# Designing a minibinder for a GST N-terminal domain

The target is a GST N-terminal domain-containing protein from a Clostridia bacterium; the sequence shown may be only one domain of it.

Target sequence: MLKLYGTTACPSCRRVLEFARKHNIEVEEKDISTDEQSVKEVLEIGGKRQVPLLVDESANISMYESEEIIDYLKQKYVKEDSLLD

Starting 94-residue minibinder: SLVMKVRREILEIIKPLFKENDKLFNEVFDGSPKLQKKLAEQNKIMDLVGALEEMVEKSTSLNELLMLKSIVKENKAKLEVIKKEIEELIKAEQ

The target site combines helix residues P11, S12, R14, R15, E18, K22, S66 and E67 with loop residues T7, A9, C10, I32, R49, Q50, V51, P52 and E65. The binder meets it with two helices and a loop.

Nothing here is measured: all structures and effects on binding are computed. Each candidate adds a mutation to the best design so far and is compared with it. Only improvements are carried forward.

## F25M

Problem: In binder helix 1, F25 rests against target A9, C10 and V51. What does methionine do here?

Solution: Predicted binding is essentially unchanged. M25 keeps only target C10, while binder F18 gains target P11 and binder N26 loses its hydrogen bond to target V51. The aromatic ring appears dispensable.

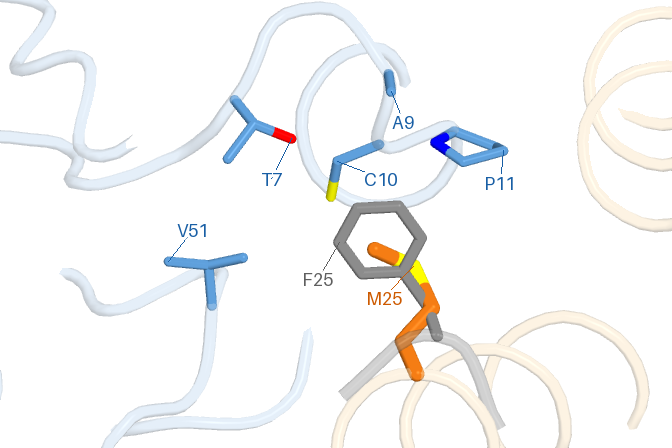
F25M beside target A9, C10 and V51, with the old side chain gray, the new one orange and target residues blue. Throughout, dashed lines are the polar contacts of just the one model drawn; only those that persist from model to model count as bonds in the text.

## F18N

Problem: Binder F18, in helix 1, touches target S12 and R15. How does polar asparagine compare?

Solution: The predicted effect is neutral. N18 touches target R15 and hydrogen-bonds to target E67, which loses its salt bridge with binder K15. The gain and loss may cancel.

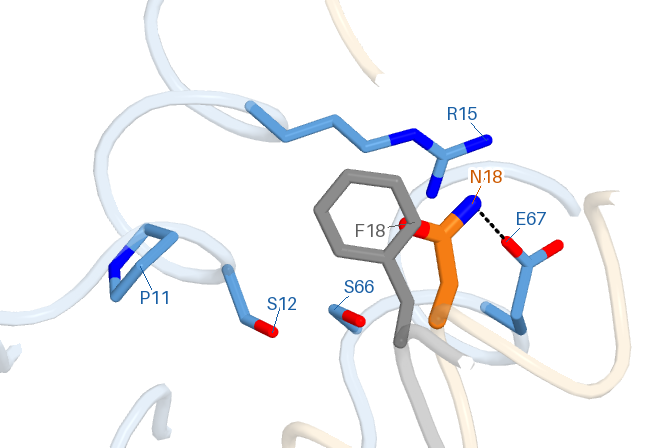
F18N with target S12, R15 and E67.

## D30F

Problem: In the binder loop, D30 forms a salt bridge with target R49. What happens with phenylalanine?

Solution: Predicted binding is reduced. The binder cannot be placed reliably, so its new contacts are unknown. Removing the arginine's acidic partner is a plausible cause.

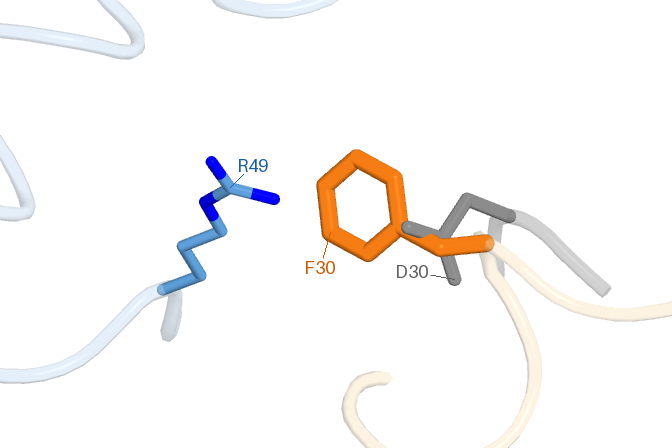
D30F beside target R49.

## D22E

Problem: Binder D22, in helix 1, hydrogen-bonds to target S12 and to the side chain and backbone of target S66, near the like-charged target E65. What does the longer glutamate change?

Solution: The modelled interface improves greatly, and this candidate becomes the best design so far. E22 keeps the bonds to target S66 and packs against target S12 and P52. Binder N21 and F25 gain target P11 and T7, respectively. The extra methylene probably lets the acid reach its partners while filling the site more snugly.

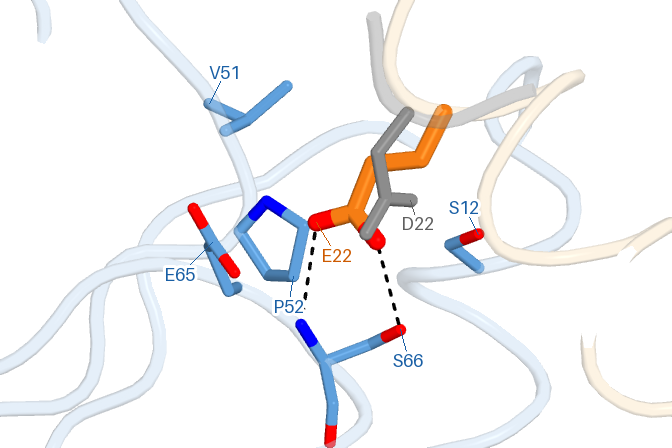
D22E among target S12, P52, E65 and S66.

## E22I

Problem: Binder E22 now lies against target S12 and P52 and hydrogen-bonds to target S66. How does nonpolar isoleucine fare?

Solution: The predicted effect is strongly negative, and no dependable binding arrangement emerges. Isoleucine's side chain cannot accept hydrogen bonds, which suggests that packing alone is insufficient here.

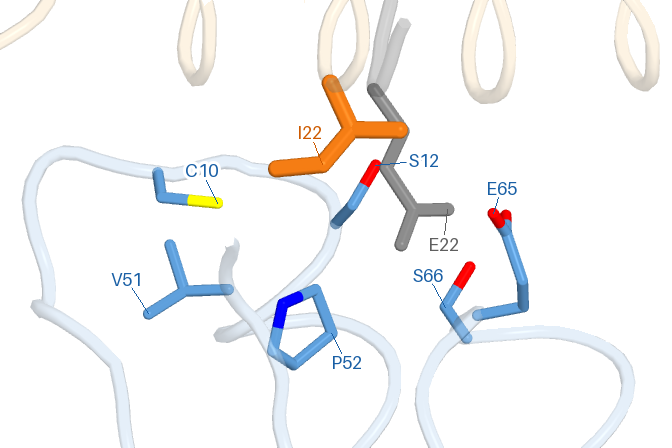
E22I with target S12, P52 and S66.

## N26V

Problem: In binder helix 1, N26 touches target Q50 and hydrogen-bonds to the backbone of target V51. What follows from a mutation to valine?

Solution: The modelled interface deteriorates. V26 touches target R49, Q50 and V51 without the hydrogen bond, and binder F29 trades target I32 and R49 for S33. Valine branches close to the backbone and may disturb how the neighboring loop sits.

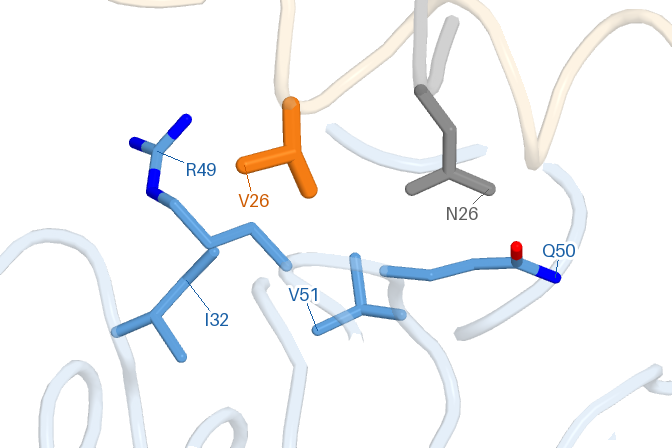
N26V near target I32, R49, Q50 and V51.

## N26Q

Problem: Suppose binder N26, with its contacts to target Q50 and V51, becomes glutamine instead. What does a longer amide do?

Solution: Predicted binding stays about the same. Q26 touches target K48 in place of the old partners, and binder F25 loses target T7 and A9. The bond to target V51 thus seems optional, pointing to shape as valine's likelier problem.

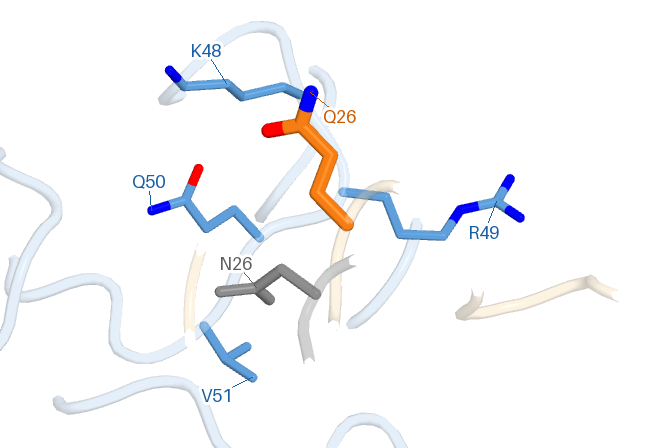
N26Q with target K48, Q50 and V51.

## E57R

Problem: Binder E57, in helix 2, makes a salt bridge with target K22. What is the effect of reversing its charge?

Solution: The modelled interface holds steady overall, although the bridge is gone and R57 sits near the positive target R15. Flexible side chains and surrounding water may soften the repulsion.

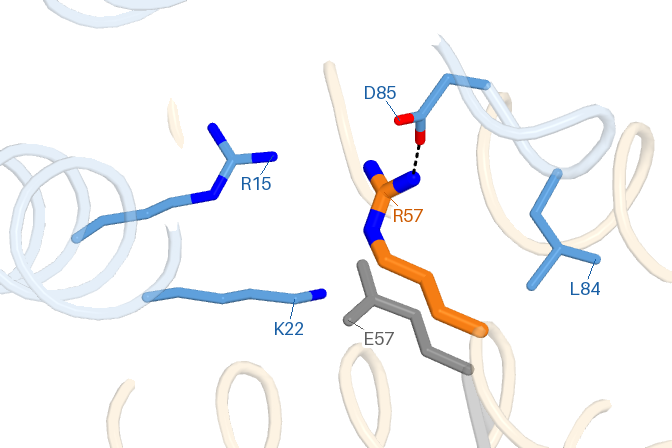
E57R with target R15 and K22.

## F25Y

Problem: Binder F25 currently contacts target T7, A9, C10 and V51. What happens when tyrosine adds a hydroxyl?

Solution: This mutation has a negative predicted effect. Y25 hydrogen-bonds to target T7 and keeps target C10 and V51, but loses A9. Binder K15 also loses its bridge to target E67. The new bond may not repay the cost of fitting a polar group into this largely nonpolar patch.

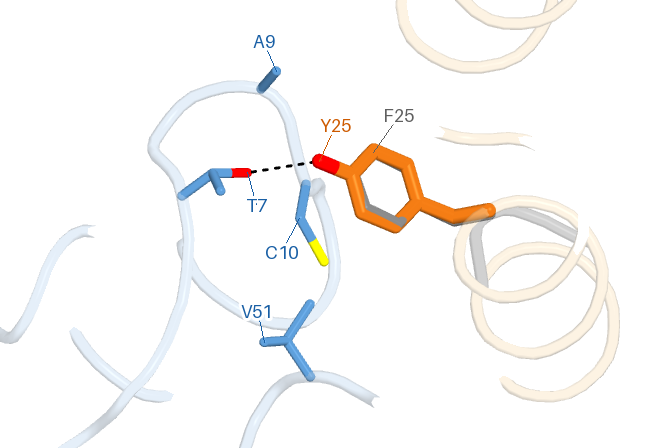
F25Y beside target T7, A9, C10 and V51.

## D47W

Problem: In binder helix 2, D47 pairs with the positive target R14. How does bulky tryptophan compare?

Solution: Predicted binding is effectively unchanged. W47 lies against target R14, perhaps making up for the salt bridge through packing. Elsewhere, binder F29 loses target I32, and binder E54 loses its bridge to target K22.

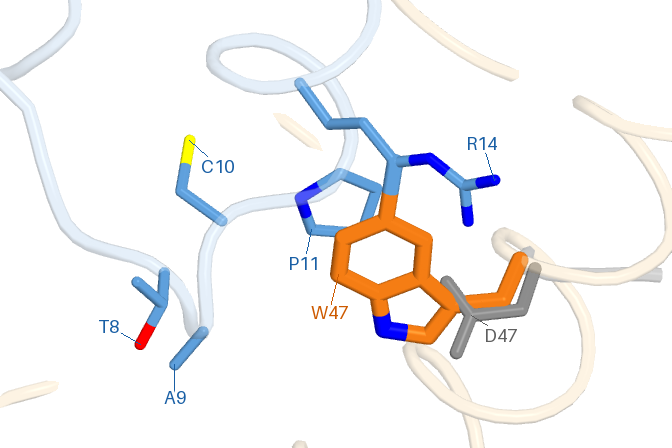
D47W near target P11 and R14.

## F25V

Problem: The ring of binder F25 spans target T7, A9, C10 and V51. What does the much smaller valine do?

Solution: The predicted effect is neutral, even though V25 reaches only target C10. Together with methionine and tyrosine, this suggests that nonpolar character matters more here than covering the whole patch.

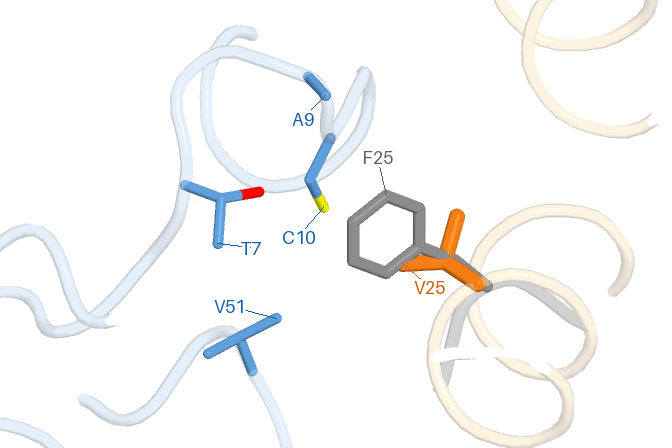
F25V with target T7, A9, C10 and V51.

## F18L

Problem: In the best design so far, binder F18 leans on target R15. What changes with leucine?

Solution: There is no appreciable change in predicted binding. L18 keeps that contact, while binder N21 loses target P11. As with asparagine, sitting beside the arginine apparently requires no ring.

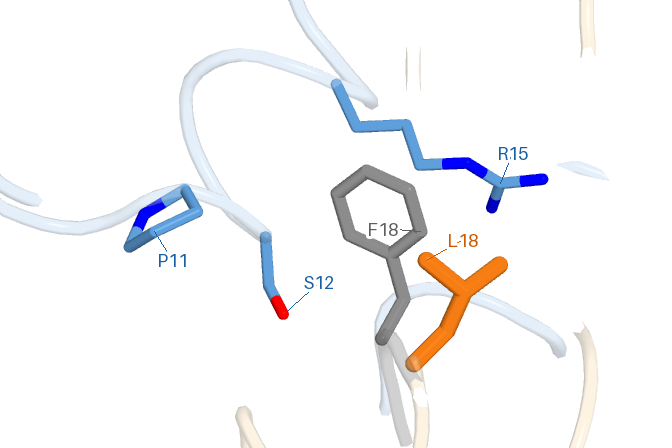
F18L beside target P11, S12 and R15.

## E22R

Problem: Binder E22 contacts target S12, P52 and S66, with the acidic target E65 nearby. How does positively charged arginine fare?

Solution: Predicted binding is sharply reduced, and the complex is too uncertain to assign contacts. Arginine is probably too long, and it donates hydrogen bonds where the backbone of target S66 appears to need an acceptor.

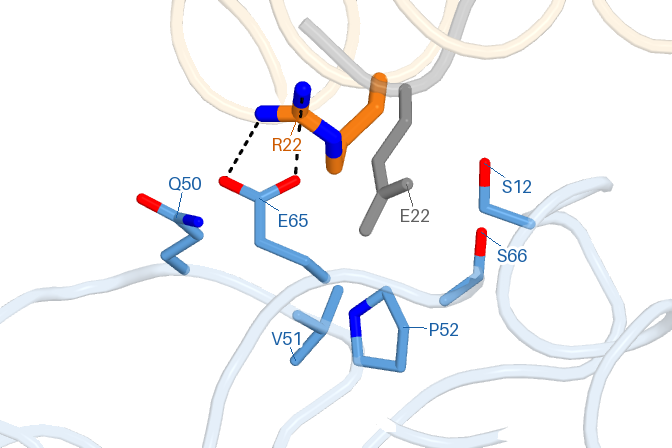
E22R among target S12, P52, E65 and S66.

## D30E

Problem: Binder loop residue D30 rests on target R49 and forms a salt bridge with it. What does lengthening this acid do?

Solution: The modelled interface is about as good as before. E30 retains the packing and the bridge, though binder F29 loses target R49. Given the phenylalanine result, charge seems more important than reach at this position.

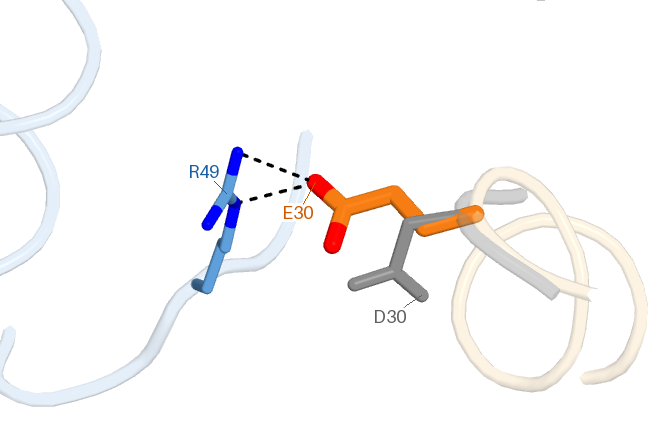
D30E beside target R49.

## F29M

Problem: In the binder loop, F29 sits against target I32 and R49. What is the effect of flexible methionine?

Solution: Predicted binding is improved, so F29M joins D22E in the best design so far. M29 touches only target R49, and binder F25 loses target T7. These contacts do not explain the gain; possibly a flexible chain settles more easily beside the arginine.

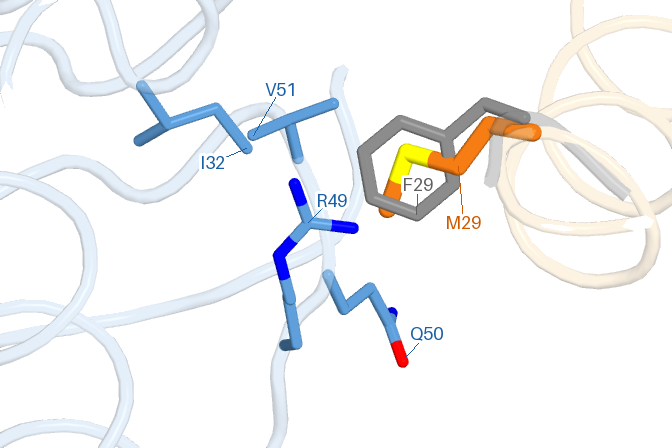
F29M with target I32 and R49.

## E22D

Problem: With M29 in place, binder E22 touches target S12, P52, E65 and S66, hydrogen-bonding to the last. What happens on returning to aspartate?

Solution: The predicted effect is negative, so glutamate stays. D22 hydrogen-bonds to target S12 and S66 but lacks glutamate's packing, and binder F18 and N21 lose target P11. Again, the longer acid seems to seat helix 1 better.

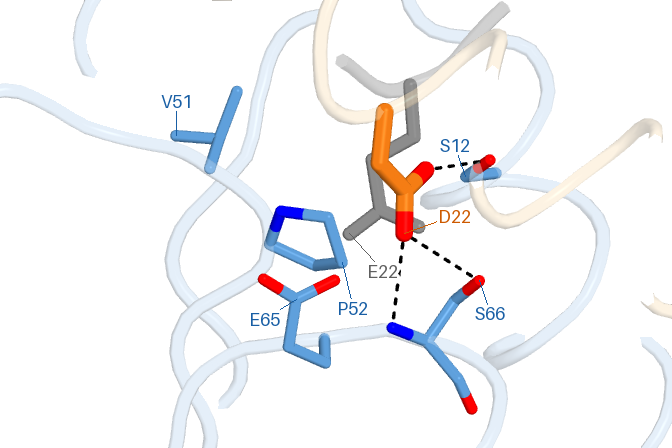
E22D among target S12, P52, E65 and S66.

## What this target wants from a binder

The best design overall carries D22E and F29M. Its predicted binding is greatly improved over the start, and its interface is modelled with confidence.

Final sequence: SLVMKVRREILEIIKPLFKENEKLFNEVMDGSPKLQKKLAEQNKIMDLVGALEEMVEKSTSLNELLMLKSIVKENKAKLEVIKKEIEELIKAEQ

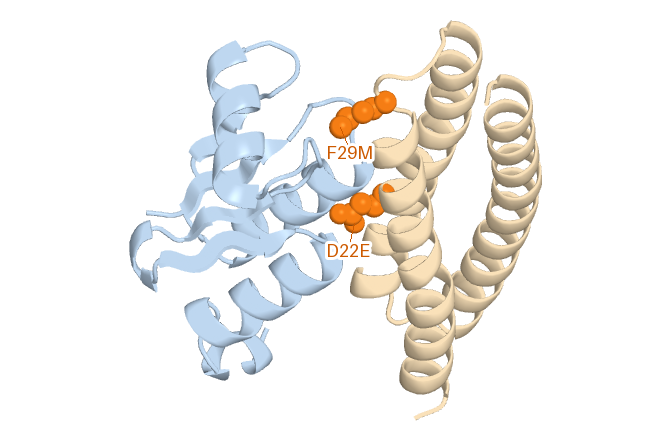
The final complex, with the target pale blue, the binder pale orange and the D22E and F29M side chains as orange spheres.

Above all, the predictions favor glutamate at binder position 22, hydrogen-bonding to target S66 and packing against target S12 and P52. Beside target R49, they favor methionine over phenylalanine at binder position 29 and either acid at 30. Binder position 25 suits a nonpolar side chain against target C10, whether phenylalanine, methionine or valine, and position 26 suits either amide.

Binder positions 18, 47 and 57 tolerate the mutations tried, without a predicted gain. The predictions argue most strongly against isoleucine or arginine at binder position 22, and also against aspartate there, tyrosine at 25, valine at 26 and phenylalanine at 30.